Designing a nanobody against a bacterial NIPSNAP family protein

The target is a bacterial NIPSNAP family protein, with this sequence: MLKWKVAAILGVAFGLAGTMWGYAQQRQAPRFYELRTYTASPDRMDKLLARFRNHTTKLFEKHGMTNIGYWTAANGENADRTLIYIMAYPSREAREASWKAFGADPVWQKVAADSQADGVRLAEKVESRYMVPTDFSPMK

The starting nanobody, numbered sequentially along the chain, is: QVQLVESGGGLVQPGRSLRLSCAASGYILSGNSVAWYRQAPGKQRELVASIESDGYISYADSVKGRFTISRDNGKNTVYLQMNSLKPEDTAVYYCNVDYNAYWGQGTQVTVSS

Co-folded model of the target and the binder:
């Protein structure tokens, strides 16, 4: 009698714990994504790429921004000066916190200043599009 | 070349208001992230307020309820309305586009009795 009640209690607790973990995982919000397009200033594409390769990608990860991928344009106007990349964040609110922390990071501020010490911005144009995954996206 | 010009700073008494302007040339502000930062002597530059490309607005806790960021697309200008100013709001104020960390001279705000 006591052994049976203990087994039933343990079985129910195990089943409820598994169900609660399943619900928690299913209820997690999908990640928030951002498509960013840079047009480098004339004669600055190599410097822009080097700044990303050596500094910016690491600084993004430092501040909780996930690097998804980096591309140059294969066609279109200014393709030879176009850098395209996608970032992921846990949420829109996390994106805001991460960018504010990145913008205030003294390491980033020095990197940006040094790479633009001749007074020319490396990127003359920056475009951004926010994206959320569809239910059929493999990446969430 | 992109140019951003901050203006509207000055010396004011505590409790008064100022409106700062960030005007751009060679760049369209309405599609981009614009942020106001401030730097007091001997301190790190800190974010005060931001407006993102889609209109999402954020404020530092120290200015919430007192400061309002806004954008006038027709004038390619972003504003910071600063109400109920306190001595601790004394700083040079800078606007910045897309978190580039390329700073101009800014505009001085001094709150003193």
């Amino acid at each position: 009698m006591l052994k049976w009640k203990v087994a039933a209690i343990l079985g129910v607790a195990f089943g409820l714990a598994g169900t609660m973990w399943g619900y928690a995982q299913q209820r997690q919000a999908p990640r928030f994504y951002e498509l960013r397009t840079y047009t480098a200033s004339p004669d600055r594409m190599d410097k822009l790429l080097a700044r990303f390769r050596n500094h910016t990608t690491k600084l993004f990860e430092k501040h909780g921004m996930t690097n998804i991928g980096y591309w140059t344009a294969a066609n279109g106007e200014n393709a030879d000066r176009t850098l395209i990349y996608i970032m992921a964040y846990p949420s829109r609110e996390a994106r805001e916190a991460s960018w504010k922390a990145f913008g205030a990071d003294p390491v980033w501020q020095k990197v940006a200043a040094d790479s633009q010490a001749d007074g020319v911005r490396l990127a003359e144009k920056v475009e951004s599009r926010y994206m959320v995954p569809t239910d059929f996206s493999p990446m969430k | 070349q992109v140019q951003l010009v901050e203006s509207g700073g000055g010396l004011v008494q505590p409790g008064r208001s100022l409106r700062l302007s960030c005007a751009a040339s060679g760049y369209i502000l309405s599609g981009n992230s614009v942020a106001w930062y401030r730097q007091a002597p001997g301190k790190q530059r800190e974010l005060v307020a931001s407006i993102e490309s889609d209109g999402y607005i954020s404020y530092a806790d120290s200015v919430k309820g007192r400061f309002t960021i806004s954008r006038d697309n027709g004038k390619n200008t972003v504003y910071l309305q600063m109400n109920s100013l306190k001595p601790e709001d004394t700083a040079v104020y800078y606007c910045n586009v897309d978190y580039n960390a390329y700073w101009g001279q800014g505009t001085q705000v001094t709150v003193s009795s």

Every structure here is a prediction, and every binding outcome is computed from those structures rather than measured.

Consider Y102T, in the binder's CDR3. Relative to the starting design, the predicted affinity for the target is raised. The tyrosine lies against the target's G119 and R121 and donates a hydrogen bond to the G119 backbone. The much smaller threonine gives up these contacts and only grazes the target's Q116 and R121, while the binder's N100 now packs against R121. One possible reading is that removing the ring lets CDR3 settle more comfortably around this arginine, so a lost hydrogen bond need not mean a net loss. The candidate with Y102T becomes the working design.

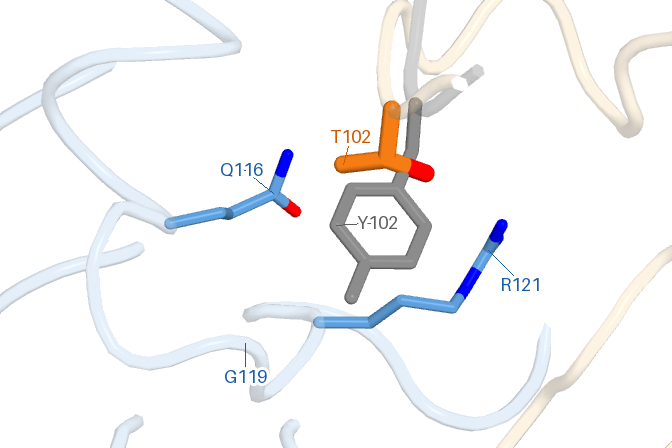
Y102T beside the target's Q116, G119 and R121, with the old side chain in gray, the new one in orange and target residues in blue. Here and below, any dashes link polar atoms that lie close in one sampled model; the description keeps to bonds found in a majority of the models.

Regarding the target, the Y99I candidate is predicted to be a far worse binder than the working design. The binder's Y99, in CDR3, rests against the target's W99 and makes a backbone hydrogen bond to the target's W108. With isoleucine, the model cannot place the binder reliably. Isoleucine is hydrophobic, but it is shorter and branches close to the backbone, so it probably cannot stand in for a flat ring against a tryptophan. We keep the tyrosine.

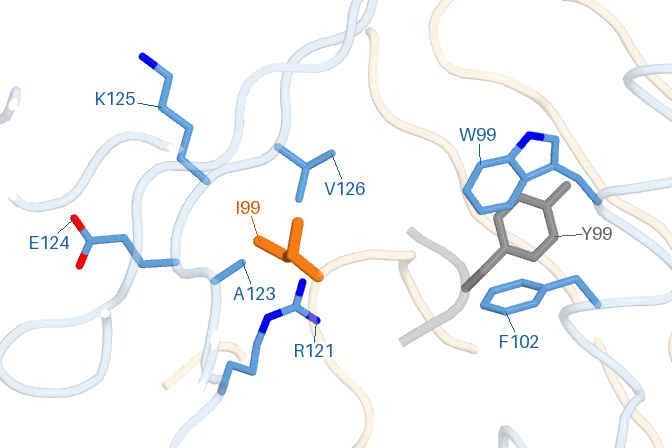
Y99I laid onto the earlier design's pose, with target residues including W99, F102 and V126.

Our calculations indicate that S58P, in CDR2, strongly disfavors complex formation. The serine only brushes the target's E96 and K100, yet the proline candidate has no dependable binding pose. Such light contacts do not explain so large an effect. Proline restricts the backbone and removes its amide hydrogen, so it may distort the strand that supports CDR2. The serine stays.

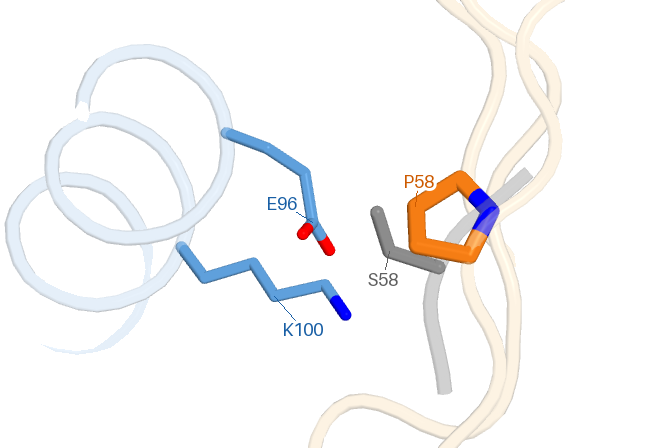
S58P with the target's E96 and K100.

For Y27K, in CDR1, the predicted direction of binding is essentially flat. The tyrosine skims the target's R121, E124, K125 and V126. The lysine makes no lasting contact, and the binder's V2 also loses its packing against R121. We can infer that these peripheral contacts contribute little, and the nearby E124 does not capture the new positive charge. The mutation is not carried forward.

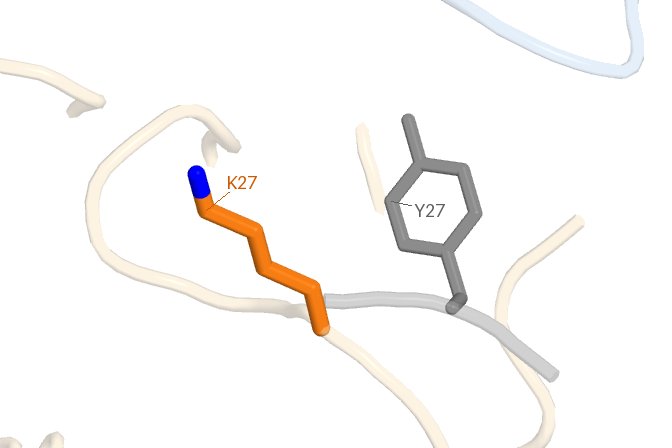
Y27K, with the old binder laid onto the new pose and no target residue close enough to be drawn.

Upon Y56F, in CDR2, the complex is expected to form much less readily. The tyrosine packs against R92 and E96 on a target helix, and phenylalanine packs against the same residues, so the contacts do not account for the drop. The only chemical difference is the hydroxyl group. It may suit this charged, polar surface better than a bare ring edge does, although no specific hydrogen bond is identified. The working design keeps Y56.

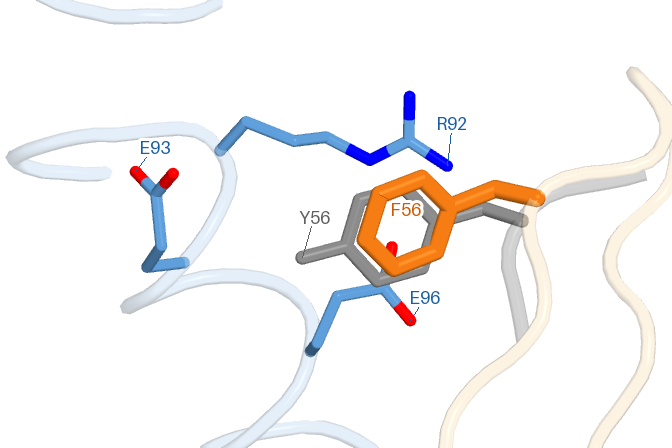
Y56F with the target's R92, E93 and E96.

Consider E52Y, also in CDR2. Relative to the working design, the computed affinity is sharply lowered. The glutamate forms a salt bridge with the target's R95 and packs against the target's E96, despite their like charges. With tyrosine, no convincing pose emerges. Removing the charge would relieve any repulsion from E96, but it also removes the salt bridge and adds bulk, and those costs appear to dominate. We discard the mutation.

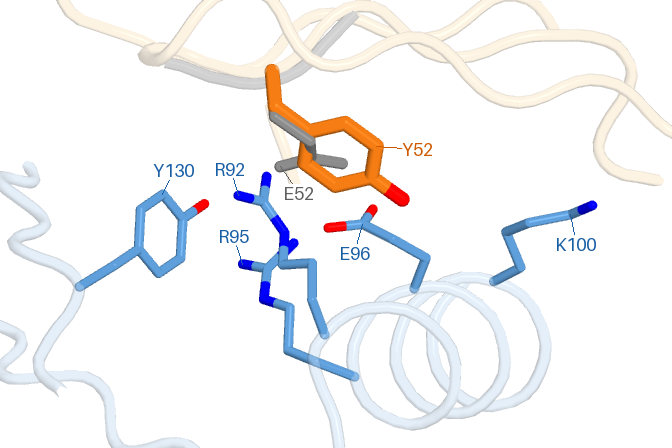
E52Y laid onto the earlier design's pose, with target residues including R95, E96 and K100.

Regarding the target, the E52R candidate is modelled as a much worse binder than the working design. Arginine could in principle pair with the target's E96, but it would also replace the salt bridge to R95 with a repulsion, and the model finds no trustworthy arrangement. Taken with the tyrosine result, this suggests that the site favors an acid because of R95, even with another acid close by. E52 remains.

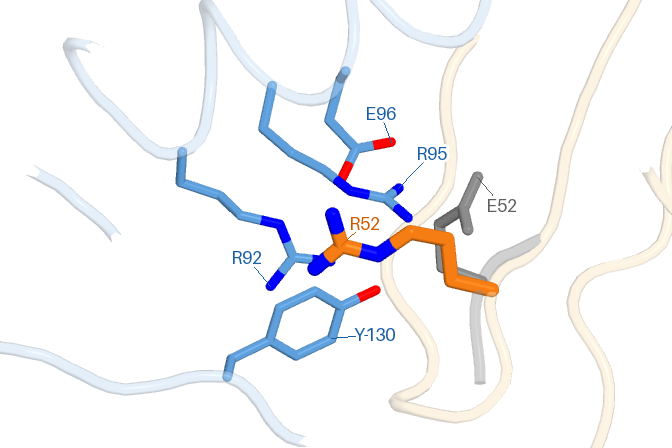
E52R laid onto the earlier design's pose, with the target's R92, R95, E96 and Y130.

The calculations indicate that Y56N heavily disfavors complex formation. The tyrosine's packing against the target's R92 and E96 gives way to an uncertain pose. Asparagine is polar, but it has neither the reach nor the broad face of a ring. Since phenylalanine also fares poorly, neither polarity nor a ring alone seems sufficient here. The working design is unchanged.

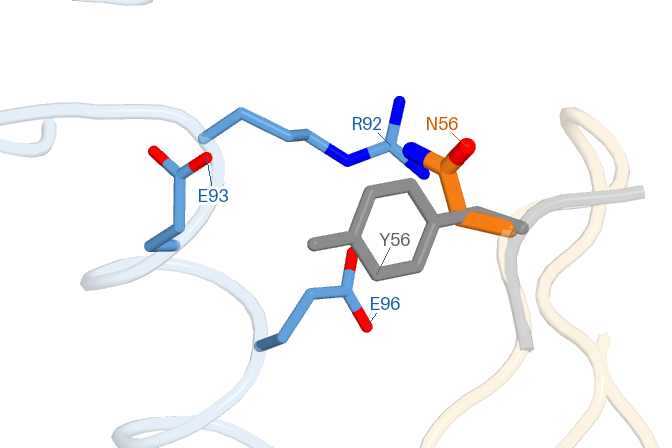
Y56N laid onto the earlier design's pose, with the target's R92, E93 and E96.

For D54P, in CDR2, the predicted direction of binding is steeply downward. The aspartate makes a salt bridge with the target's R92 and packs against the target's Y130. The proline candidate cannot be positioned with confidence. Proline both removes the charge and constrains the loop, and this candidate alone cannot separate those effects. We retain the aspartate.

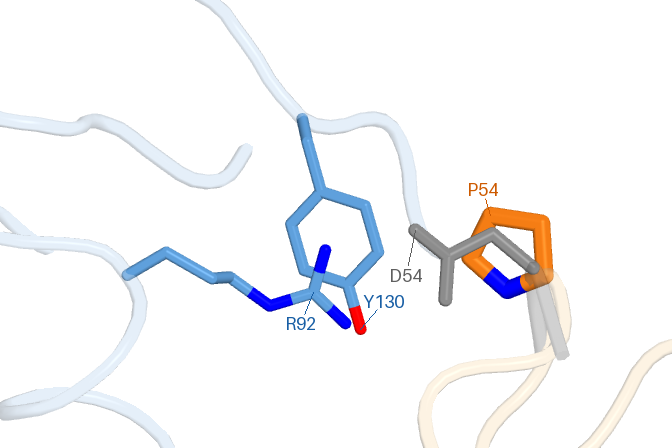
D54P laid onto the earlier design's pose, with the target's R92 and Y130.

Upon Y59E, at the end of CDR2, the complex is predicted to form about as readily as before. The tyrosine makes only glancing contact with the target's K100, and the glutamate has no persistent partner on the target. An acid near a lysine does not guarantee a salt bridge, and this side chain probably lies too far outside the interface to matter. The mutation is not adopted.

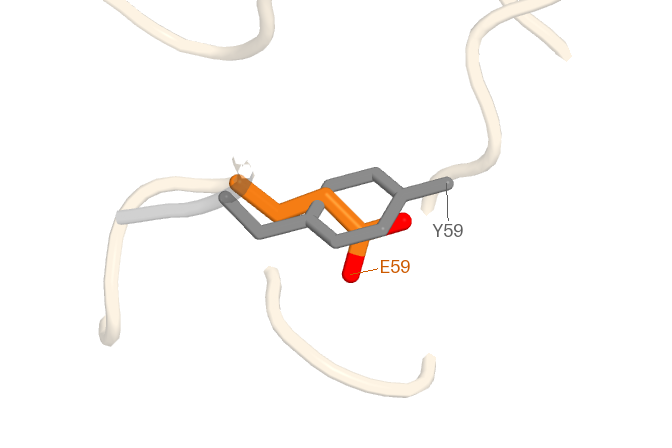
Y59E, with no target residue close enough to be drawn.

Consider D98Q, in CDR3. The predicted affinity falls well below that of the working design, in which the aspartate forms a salt bridge with the target's R121 and packs against the target's V126. Glutamine keeps the V126 contact and gains a hydrogen bond to the target's R36, but loses the salt bridge. The likely lesson is that a neutral hydrogen bond elsewhere does not repay the loss of this charge pair. D98 is kept.

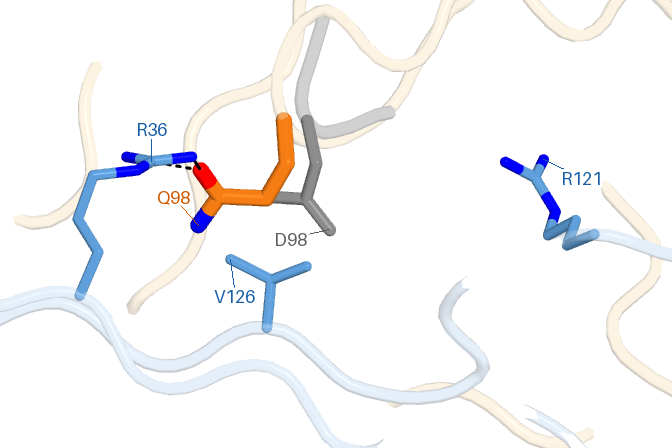
D98Q with the target's R36, R121 and V126.

Regarding the target, the Y56K candidate is expected to be a far poorer binder than the working design. Where tyrosine lies against the target's R92 and E96, lysine yields no well-defined complex. Its charge might attract E96, but it would also sit near R92, and a flexible chain probably cannot reproduce the ring's packing. We again keep the tyrosine.

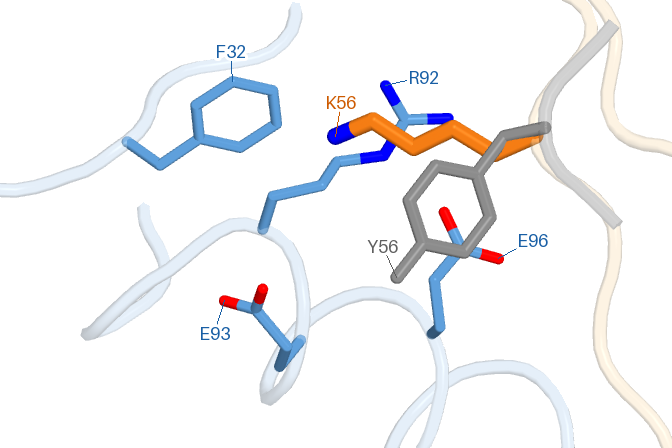
Y56K laid onto the earlier design's pose, with target residues including R92, E93 and E96.

Our calculations indicate that S53G, in CDR2, favors complex formation. The serine lightly touches the target's S128 and Y130, and the glycine has no consistent target contact. The new contacts appear elsewhere: the binder's Y99 now packs against the target's K100 and forms a hydrogen bond with it. Glycine allows backbone angles that other residues resist, so it may let the turn between E52 and D54 relax and the whole binder seat better. S53G joins Y102T in the working design.

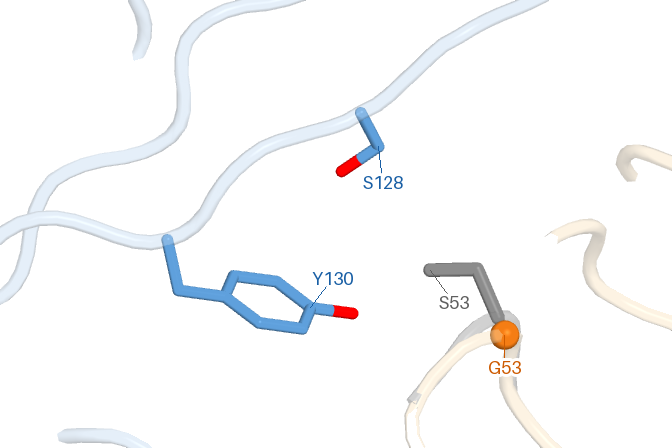
S53G with the target's S128 and Y130.

For D54F, the computed direction of binding is sharply downward. The aspartate's salt bridge to the target's R92 and its packing against Y130 are replaced by an unresolved pose. A ring might be expected to stack on either target residue, but the model shows no such compensation. Proline and phenylalanine differ greatly in shape and both lack the charge, which points to the salt bridge as the important feature. The aspartate stays.

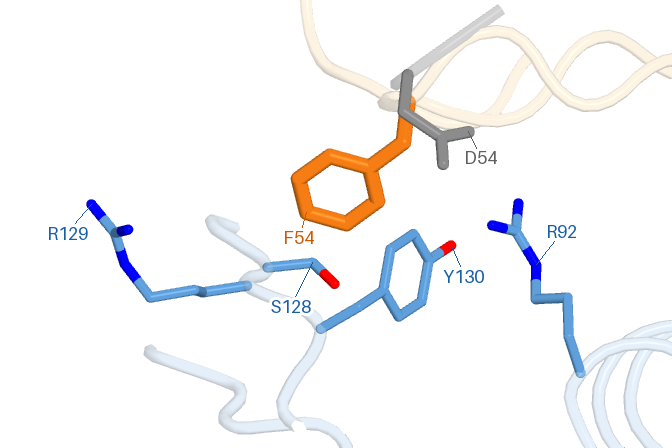
D54F laid onto the earlier design's pose, with target residues including R92 and Y130.

Upon Y56V, the complex is predicted to form far less readily. The tyrosine spans the target's R92 and E96, whereas valine leaves the binder without a credible pose. Valine is short and nonpolar, offering neither a ring nor a hydroxyl. Together with phenylalanine, asparagine and lysine, it suggests that the position needs both features. The mutation is dropped.

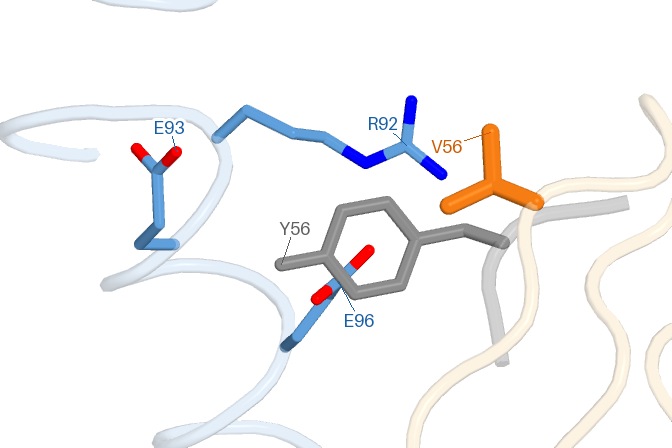
Y56V with the target's R92, E93 and E96.

The best design overall carries S53G and Y102T. It has a confidently modelled interface and is predicted to bind far better than the starting design. Its sequence is: QVQLVESGGGLVQPGRSLRLSCAASGYILSGNSVAWYRQAPGKQRELVASIEGDGYISYADSVKGRFTISRDNGKNTVYLQMNSLKPEDTAVYYCNVDYNATWGQGTQVTVSS

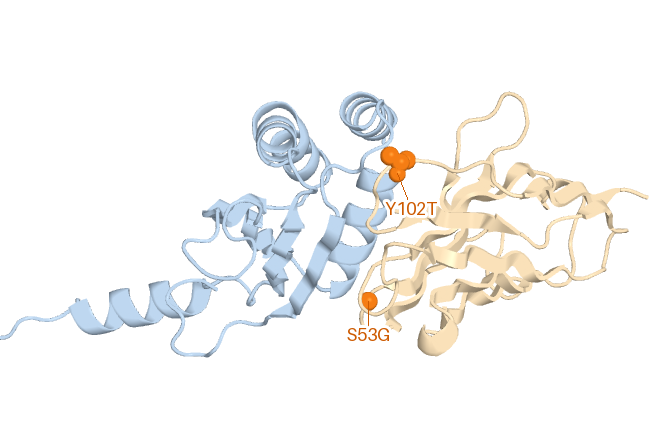
The whole final complex, with the target in pale blue, the binder in pale orange and the positions of S53G and Y102T marked by orange spheres.

For this target, the predictions favor a binder that meets its arginines with acids: E52 against the target's R95, D54 against R92 and D98 against R121. They also favor tyrosines at binder position 56, lying across the target's R92 and E96, and at binder position 99, packing against the target's W99 and K100. Small residues are preferred beside these anchors, with glycine at binder position 53 and threonine at 102, while positions 27 and 59 tolerate the charged replacements tried without predicted gain. The changes to avoid are neutralizing or reversing the acids, replacing either anchoring tyrosine (even with phenylalanine at 56), and introducing proline at binder positions 54 or 58.